The target is a pentapeptide repeat-containing protein from Amphritea, or possibly one domain of it: LNGAKLIEAKLIEAELNGANLIEAELNGADLIRAYCIEANLIEAKLNGAFFAGADLTRASLQYADLTKADFLDATIVGVKVHNAVIERNSSKEVTKELLRMKQEQEEQPTLF

The starting design is a minibinder of 64 residues: MTEEEVYAKVAERVAEYAGDDEEEIALAMRPVDYFLELRPELSNEEVLERSLQAVDDSFESANQ

Predicted starting complex, target first:
């Protein structure tokens, strides 16, 4: 799925664990409760993507455009987010954690 | 309360932030659909409370 064109795709509850989505075009995609455990989303275009309830455990989101992406109720344990663009999220708690992880990873990139 | 009343109250709150910006309204309304359709254990009152919080959080984080 490297570079896949999935703009506004309906991927509700999709099984994407371990998927290669490097540079995928997922702007506006509906990923509600998608299973994205260990998915590789490096450099993905995720502007306005909706991850509500998704499982992103240990997903790779480095360099992704997450502007207006929404992680409401998402599981983000172990997510890699350094150099991602993060703006707007319907959950203040998830947003704080994503930004904390981003800052930590950008200060110590060799550990991630 | 009814689902229609939930939608109306959330839309009112979204309009306070987004005005007539159709793209911003569509993005901000997504949590109410998630709570109503995919969280059936929630009462409509709980859906409203959580949806309004999600809207407020979304626009607060965009301003910071």
């Amino acid at each position: 799925l490297n570079g896949a064109k999935l703009i506004e795709a309906k991927l509700i509850e999709a099984e994407l664990n371990g998927a290669n989505l490097i540079e995928a075009e997922l702007n506006g995609a509906d990923l509600i409760r998608a299973y994205c455990i260990e998915a590789n989303l490096i450099e993905a275009k995720l502007n306005g993507a909706f991850f509500a309830g998704a499982d992103l455990t240990r997903a790779s989101l480095q360099y992704a455009d997450l502007t207006k992406a929404d992680f409401l109720d998402a599981t983000i344990v172990g997510v890699k987010v350094h150099n991602a663009v993060i703006e707007r999220n319907s959950s203040k708690e998830v947003t704080k954690e994503l930004l904390r992880m981003k800052q930590e990873q950008e200060e110590q990139p060799t550990l991630f | 309360m009814t689902e229609e009343e939930v939608y109306a109250k959330v839309a009112e709150r979204v309009a306070e932030y987004a005005g007539d910006d159709e793209e911003e309204i569509a993005l901000a309304m997504r949590p109410v659909d998630y709570f109503l359709e995919l969280r059936p254990e929630l009462s409509n009152e709980e859906v409203l409370e959580r949806s309004l919080q999600a809207v407020d959080d979304s626009f607060e984080s965009a301003n910071q």

The site lies almost entirely in the target's loops. It combines hydrophobic residues (Ile32, Phe50, Leu72) with charged ones (Arg33, Lys68, Asp70, Asp73) and a polar stretch from Arg88 to Lys92. Every structure and binding outcome here comes from computation, not measurement. Each trial mutates the best binder so far, called the template.

## Trial 1: positions 31, 37 and 59

With Pro31 to Arg, Glu37 to Arg and Phe59 to Tyr, the predicted hold on the target is firmer than that of the starting design, which has no reliable placement. Arg31, in helix 2, forms a salt bridge with target Asp70 and lies against Phe50 and Ser90. Tyr59, in helix 3, meets target Arg88, while Arg37 finds no consistent partner. The charge pair plausibly anchors the binder, although no mutation is tested alone. All three are carried forward.

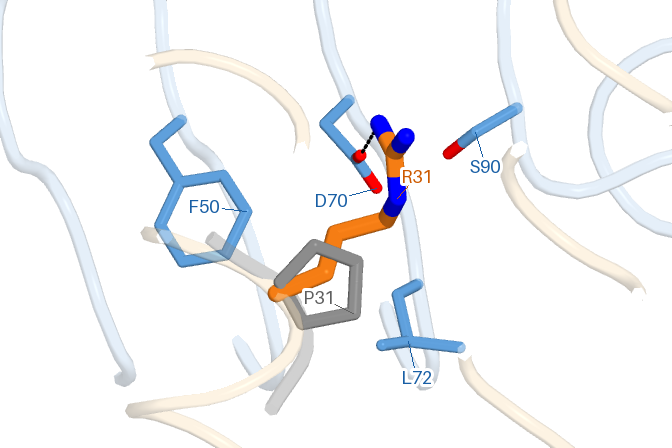
Pro31 to Arg, with the old side chain gray, the new one orange, and target Phe50, Asp70, Leu72 and Ser90 blue. In every panel, a dashed line is a polar contact in that particular model; the text counts only contacts that most of the models share.

## Trial 2: positions 36, 58 and 63

If Leu36 to Met, Ser58 to Asp and Asn63 to Ala are applied, predicted binding falls sharply, and the complex is no longer well defined. Of the original residues only Ser58 engages the target, hydrogen-bonding through its backbone to Arg88 and resting against Ser90. Aspartate may fit poorly there, but the other mutations could contribute.

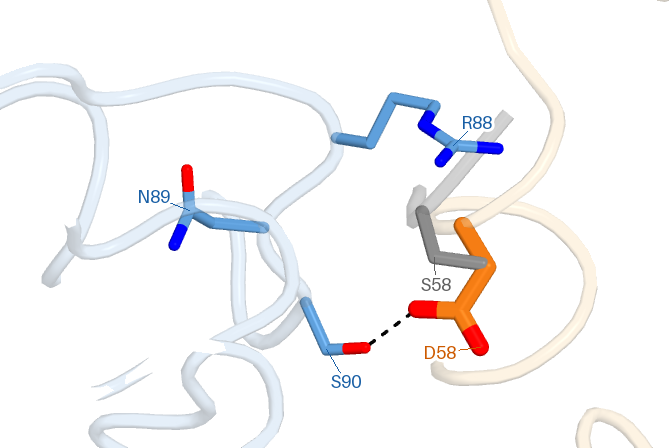
Ser58 to Asp beside target Arg88, Asn89 and Ser90.

## Trial 3: position 28

In the Ala28 to Phe variant, the modelled interaction is strengthened. Alanine makes no lasting contact, and the ring only grazes target Arg88 and Ser90, so the benefit may be indirect. Binder Ser58 gains hydrogen bonds to target Arg88, and binder Arg31 shifts its packing from target Asp70 to Leu72 while keeping its salt bridge. Contacts with target Ala29 and Ser90 are lost elsewhere. Phe28 joins the template.

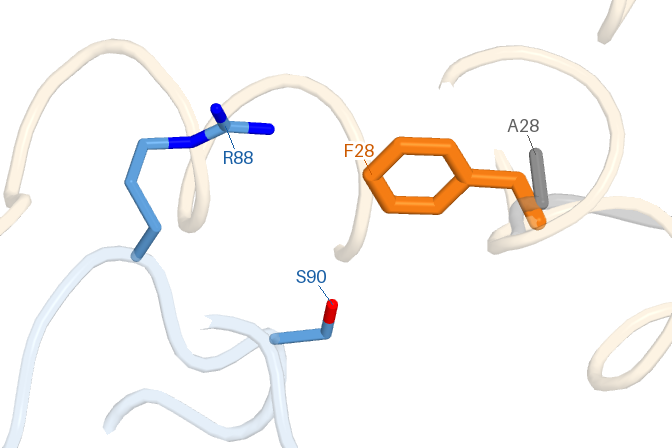
Ala28 to Phe near target Arg88 and Ser90.

## Trial 4: position 57

With Asp57 to Ser, predicted recognition of the target is about equal to the template's. Aspartate rests against target Lys92, whereas serine only brushes Asn89, Ser90 and Lys92. The negative charge therefore seems dispensable, though the template keeps Asp57.

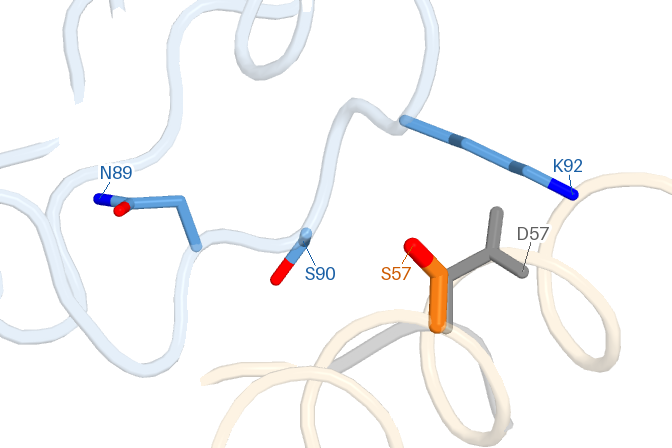
Asp57 to Ser with target Asn89, Ser90 and Lys92.

## Trial 5: positions 31 and 63

The computed effect of Arg31 to Gln and Asn63 to Glu is strongly detrimental, leaving the binder without a dependable position. In the template, Arg31 pairs with target Asp70, and Asn63 lies against target Glu87. Neutral glutamine cannot preserve the salt bridge, and glutamate would bring like charges together, so either could be responsible.

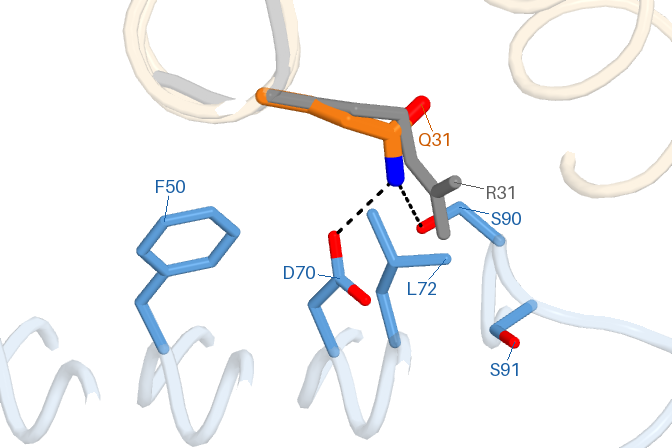
Arg31 to Gln among target Phe50, Asp70, Leu72, Ser90 and Ser91.

## Trial 6: positions 27, 31 and 38

With Leu27 to Ile, Arg31 to Ile and Leu38 to Ala, predicted binding trails the template's by far, and no convincing complex emerges. The leucines had touched target Lys68 and Arg33, respectively. Isoleucine cannot pair with target Asp70, a likely cause, though its β-branching may also disturb helix 2.

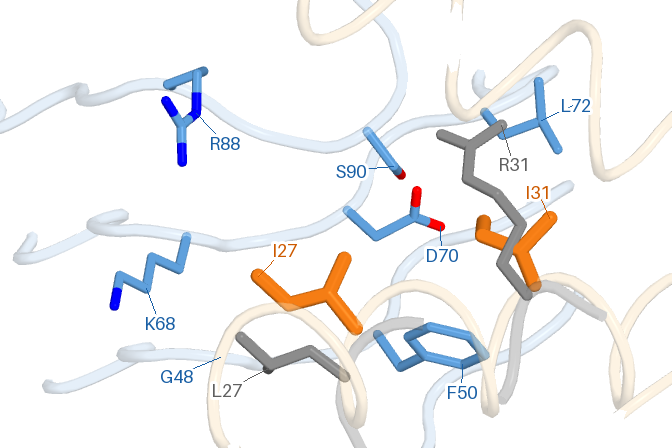
Arg31 to Ile and Leu27 to Ile near target Phe50, Lys68, Asp70 and Leu72.

## Trial 7: position 9

Judged against the template, the Lys9 to Arg variant's predicted hold is neither firmer nor looser. This helix 1 position has no stable target contact with either residue, and the charge is conserved. Lys9 stays.

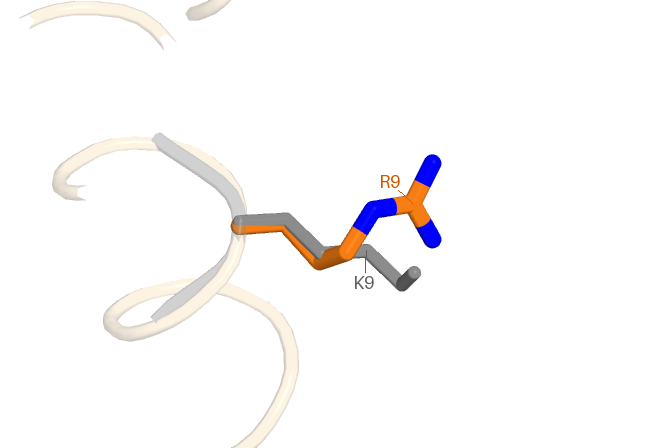
Lys9 to Arg, with no target residue close enough to draw.

## Trial 8: position 54

If Ala54 to Leu is applied, binding is expected to drop steeply. Alanine only skims target Ser90, whereas leucine presses against it and adds a backbone hydrogen bond. However, binder Arg30 loses target Gly48 and Phe50, and binder Arg31 leaves target Leu72 while gaining a bond to the Lys68 backbone. Extra bulk on helix 3 appears to buy a local contact by unsettling helix 2, and Ala54 is retained.

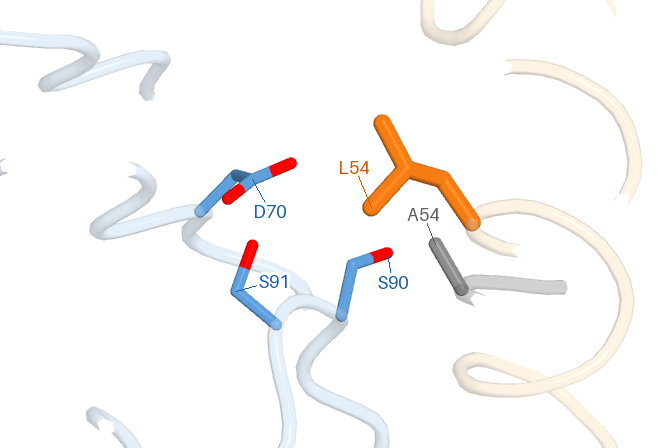
Ala54 to Leu beside target Asp70, Ser90 and Ser91.

## Trial 9: positions 27, 39 and 62

With Leu27 to Phe, Arg39 to Gln and Ala62 to His, the modelled interaction is greatly weakened and its geometry becomes uncertain. Arg39, in a binder loop, had formed a salt bridge with target Asp73. Losing that charge may matter, as may placing larger rings beside target Lys68 and Arg88.

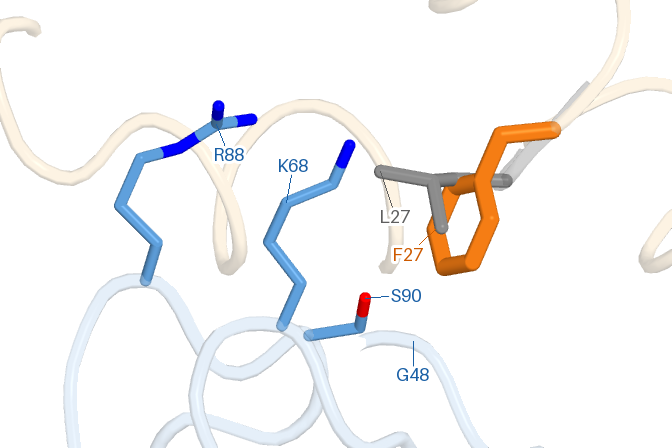
Leu27 to Phe with target Gly48, Lys68, Arg88 and Ser90.

## Trial 10: positions 28, 30 and 35

After Phe28 to Leu, Arg30 to Ser and Phe35 to Glu, predicted recognition is far poorer, with no trustworthy placement. Arg30 had reached the backbone of target Gly28 and Gly48 while lying against Phe50, and Phe35 had covered target Leu72. Serine is probably too short for the former role and glutamate too polar for the latter.

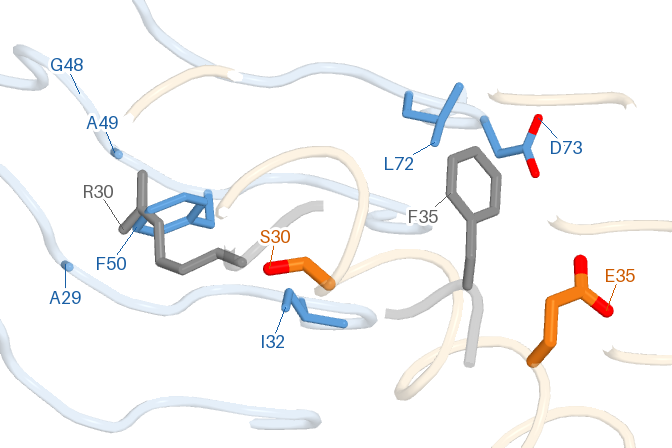
Arg30 to Ser and Phe35 to Glu near target Gly48, Phe50, Leu72 and Asp73.

## Trial 11: positions 24 and 58

Glu24 to Asp together with Ser58 to Asp is highly detrimental to predicted binding, and the model settles on no clear complex. Glu24 had formed salt bridges with target Lys68 and Arg88, which a shorter acid may not reach. Ser58 had hydrogen-bonded to target Arg88. Aspartate at 58 again accompanies a large loss, although neither trial isolates it.

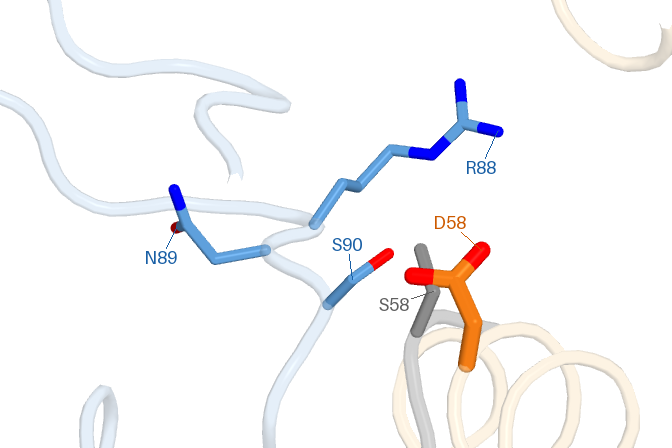
Ser58 to Asp next to target Arg88, Asn89 and Ser90.

## Trial 12: positions 34 and 38

With Tyr34 to Arg and Leu38 to Glu, computed binding falls far behind the template's, and the binder cannot be placed with confidence. Tyr34 had spanned target Ile32, Phe50, Ala52 and Leu72 and hydrogen-bonded to Asp73, while Leu38 had leaned on target Arg33. The new charges look complementary to Asp73 and Arg33, but probably cannot replace the nonpolar packing.

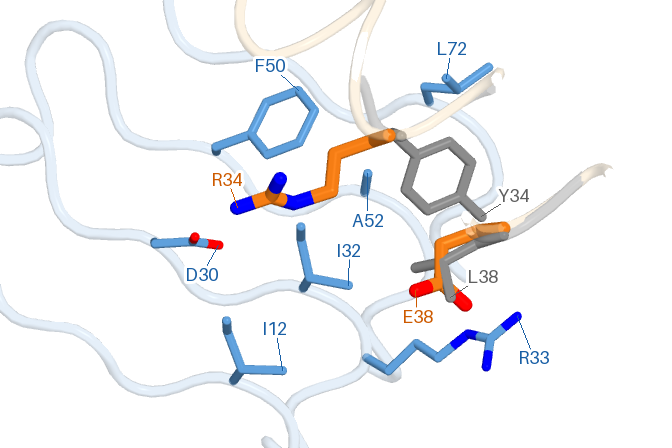
Tyr34 to Arg and Leu38 to Glu, laid onto the template's pose, with target Ile32, Arg33, Phe50 and Leu72.

## Trial 13: position 38

The Leu38 to Tyr variant is predicted to hold the target more firmly than the template does. Tyrosine keeps the contact with target Arg33 and also reaches Ile32. Its longer, flat side chain plausibly covers more of the edge of the hydrophobic patch. Tyr38 is carried forward.

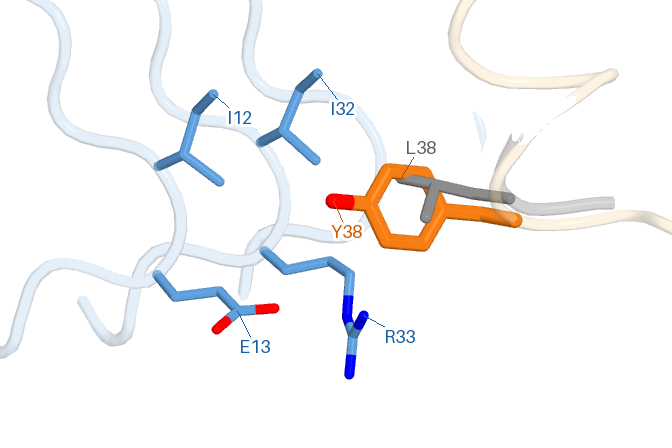
Leu38 to Tyr with target Ile12, Glu13, Ile32 and Arg33.

## Trial 14: positions 24 and 28

If Glu24 to Lys and Phe28 to Trp are introduced, predicted binding declines severely. The salt bridges to target Lys68 and Arg88 disappear, as expected of a charge reversal. Tryptophan settles against target Ser90, but hydrogen bonds from binder Arg30 to target Gly28 and from the binder Ser58 backbone to target Arg88 are lost. Repulsion and added bulk may both contribute.

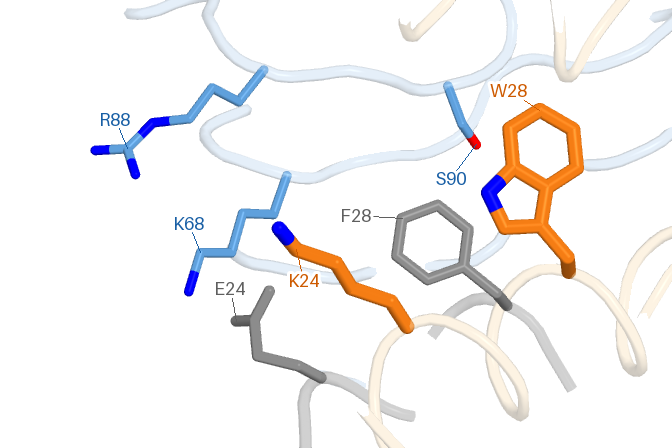
Phe28 to Trp and Glu24 to Lys near target Lys68, Arg88 and Ser90.

## Trial 15: positions 27, 30 and 62

With Leu27 to Gly, Arg30 to Thr and Ala62 to Glu, the computed interaction is much weakened. Thr30 still touches target Phe50 but lacks arginine's bonds to the Gly28 and Gly48 backbone. Gly27 gives up target Lys68, and Glu62 loses target Arg88 despite its opposite charge. Shortened reach is a likely factor, and glycine may also destabilize the helix.

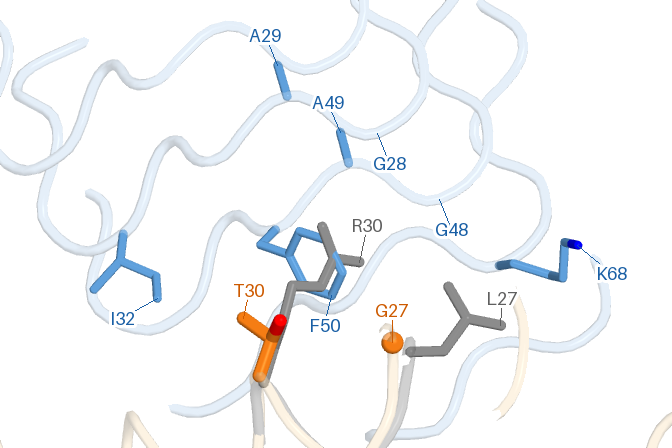
Arg30 to Thr and Leu27 to Gly with target Gly28, Gly48, Phe50 and Lys68.

## Trial 16: positions 35, 38 and 59

After Phe35 to Leu, Tyr38 to His and Tyr59 to Glu, predicted recognition is poorer than in the template. Leu35 maintains contact with target Leu72. His38 trades packing against target Ile32 and Arg33 for a hydrogen bond to Arg33. Glu59 disengages from target Arg88, to which binder Ser58 also loses hydrogen bonds. Removing the tyrosines is thus the likelier cost.

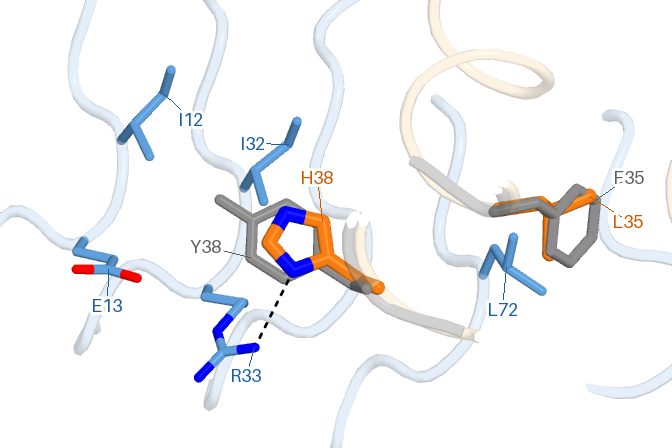
Tyr38 to His and Phe35 to Leu near target Ile32, Arg33 and Leu72.

## Trial 17: positions 35 and 50

The predicted effect of Phe35 to Leu with Arg50 to Asn is favorable. Leucine meets target Leu72 as phenylalanine did, neither residue at 50 engages the target steadily, and binder Arg31 stops resting on target Ser90. These contacts do not explain the gain. Both mutations enter the template.

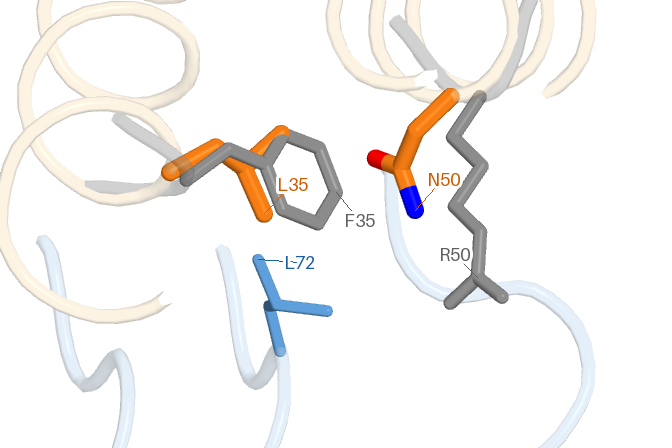
Phe35 to Leu and Arg50 to Asn, with target Leu72.

## Trial 18: position 58

Modelled binding by the Ser58 to Tyr variant trails the template's. The ring lies against target Lys68, Arg88 and Ser90, but serine's hydrogen bonds to Arg88 vanish. Binder Leu27 and Tyr59 also lose their target contacts, suggesting that a small polar residue permits a closer fit. Ser58 stays.

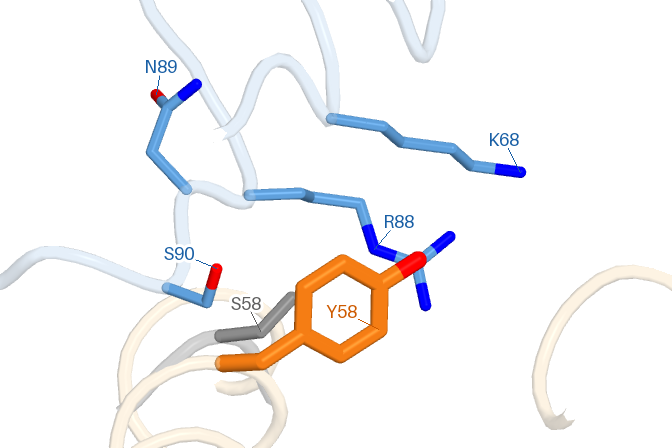
Ser58 to Tyr among target Lys68, Arg88, Asn89 and Ser90.

## Trial 19: positions 31, 50 and 59

With Arg31 to Pro, Asn50 to Arg and Tyr59 to Phe, all returns to starting residues, the predicted hold is far looser. Phe59 still meets target Arg88, and position 50 remains unengaged. Proline forms no salt bridge and scarcely reaches target Phe50, Asp70 and Leu72, while binder Arg30 and Ser58 lose hydrogen bonds. Proline, which can also distort a helix, is the most plausible cause.

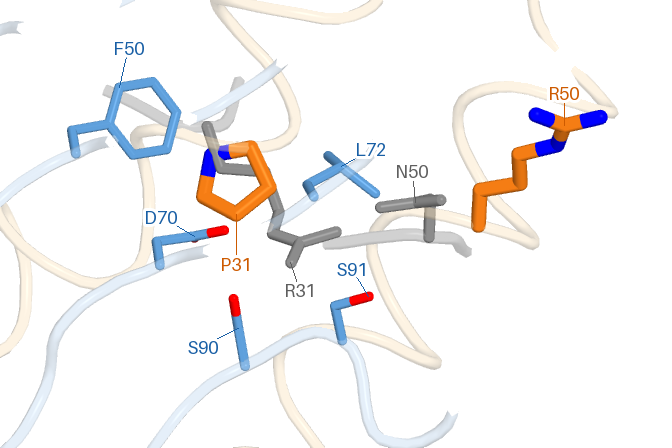
Arg31 to Pro and Asn50 to Arg with target Phe50, Asp70, Leu72, Ser90 and Ser91.

## The resulting design

The best design comes from trial 17 and is predicted to bind far better than the start: MTEEEVYAKVAERVAEYAGDDEEEIALFMRRVDYLLRYRPELSNEEVLENSLQAVDDSYESANQ

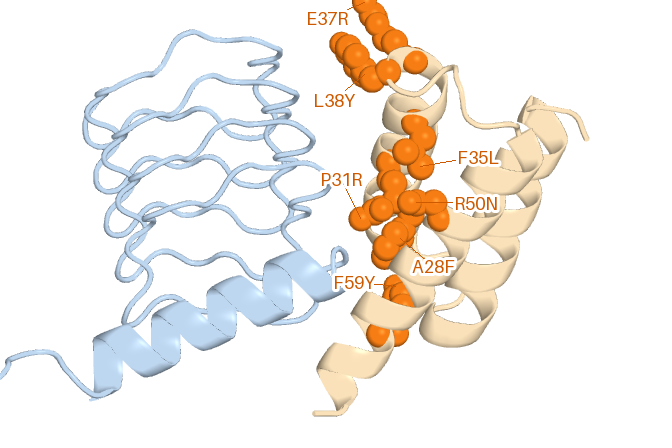
The final complex, with the target pale blue, the binder pale orange and side chains that differ from the start as orange spheres.

This design carries Ala28 to Phe, Pro31 to Arg, Phe35 to Leu, Glu37 to Arg, Leu38 to Tyr, Arg50 to Asn and Phe59 to Tyr. Only the gains at 28 and 38 are isolated by single mutations.

The predictions favor a helix 2 that covers the target's Ile32, Phe50 and Leu72 with tyrosines at 34 and 38 and a hydrophobic residue at 35, with Phe28 apparently helping indirectly. Around this patch they favor long charged side chains: Arg31 for target Asp70, Arg39 for target Asp73, Glu24 for target Lys68 and Arg88, and Arg30 for the target backbone. On helix 3, they favor a small hydrogen-bonding Ser58 and an aromatic residue at 59, both against target Arg88.

Positions 9 and 57 tolerate the substitutions tried, whereas bulk at 54 or 58 is disfavored even when it adds local contacts. The combined mutations also argue, less decisively, against removing the salt bridges, shortening Arg30 or placing charges over the hydrophobic patch.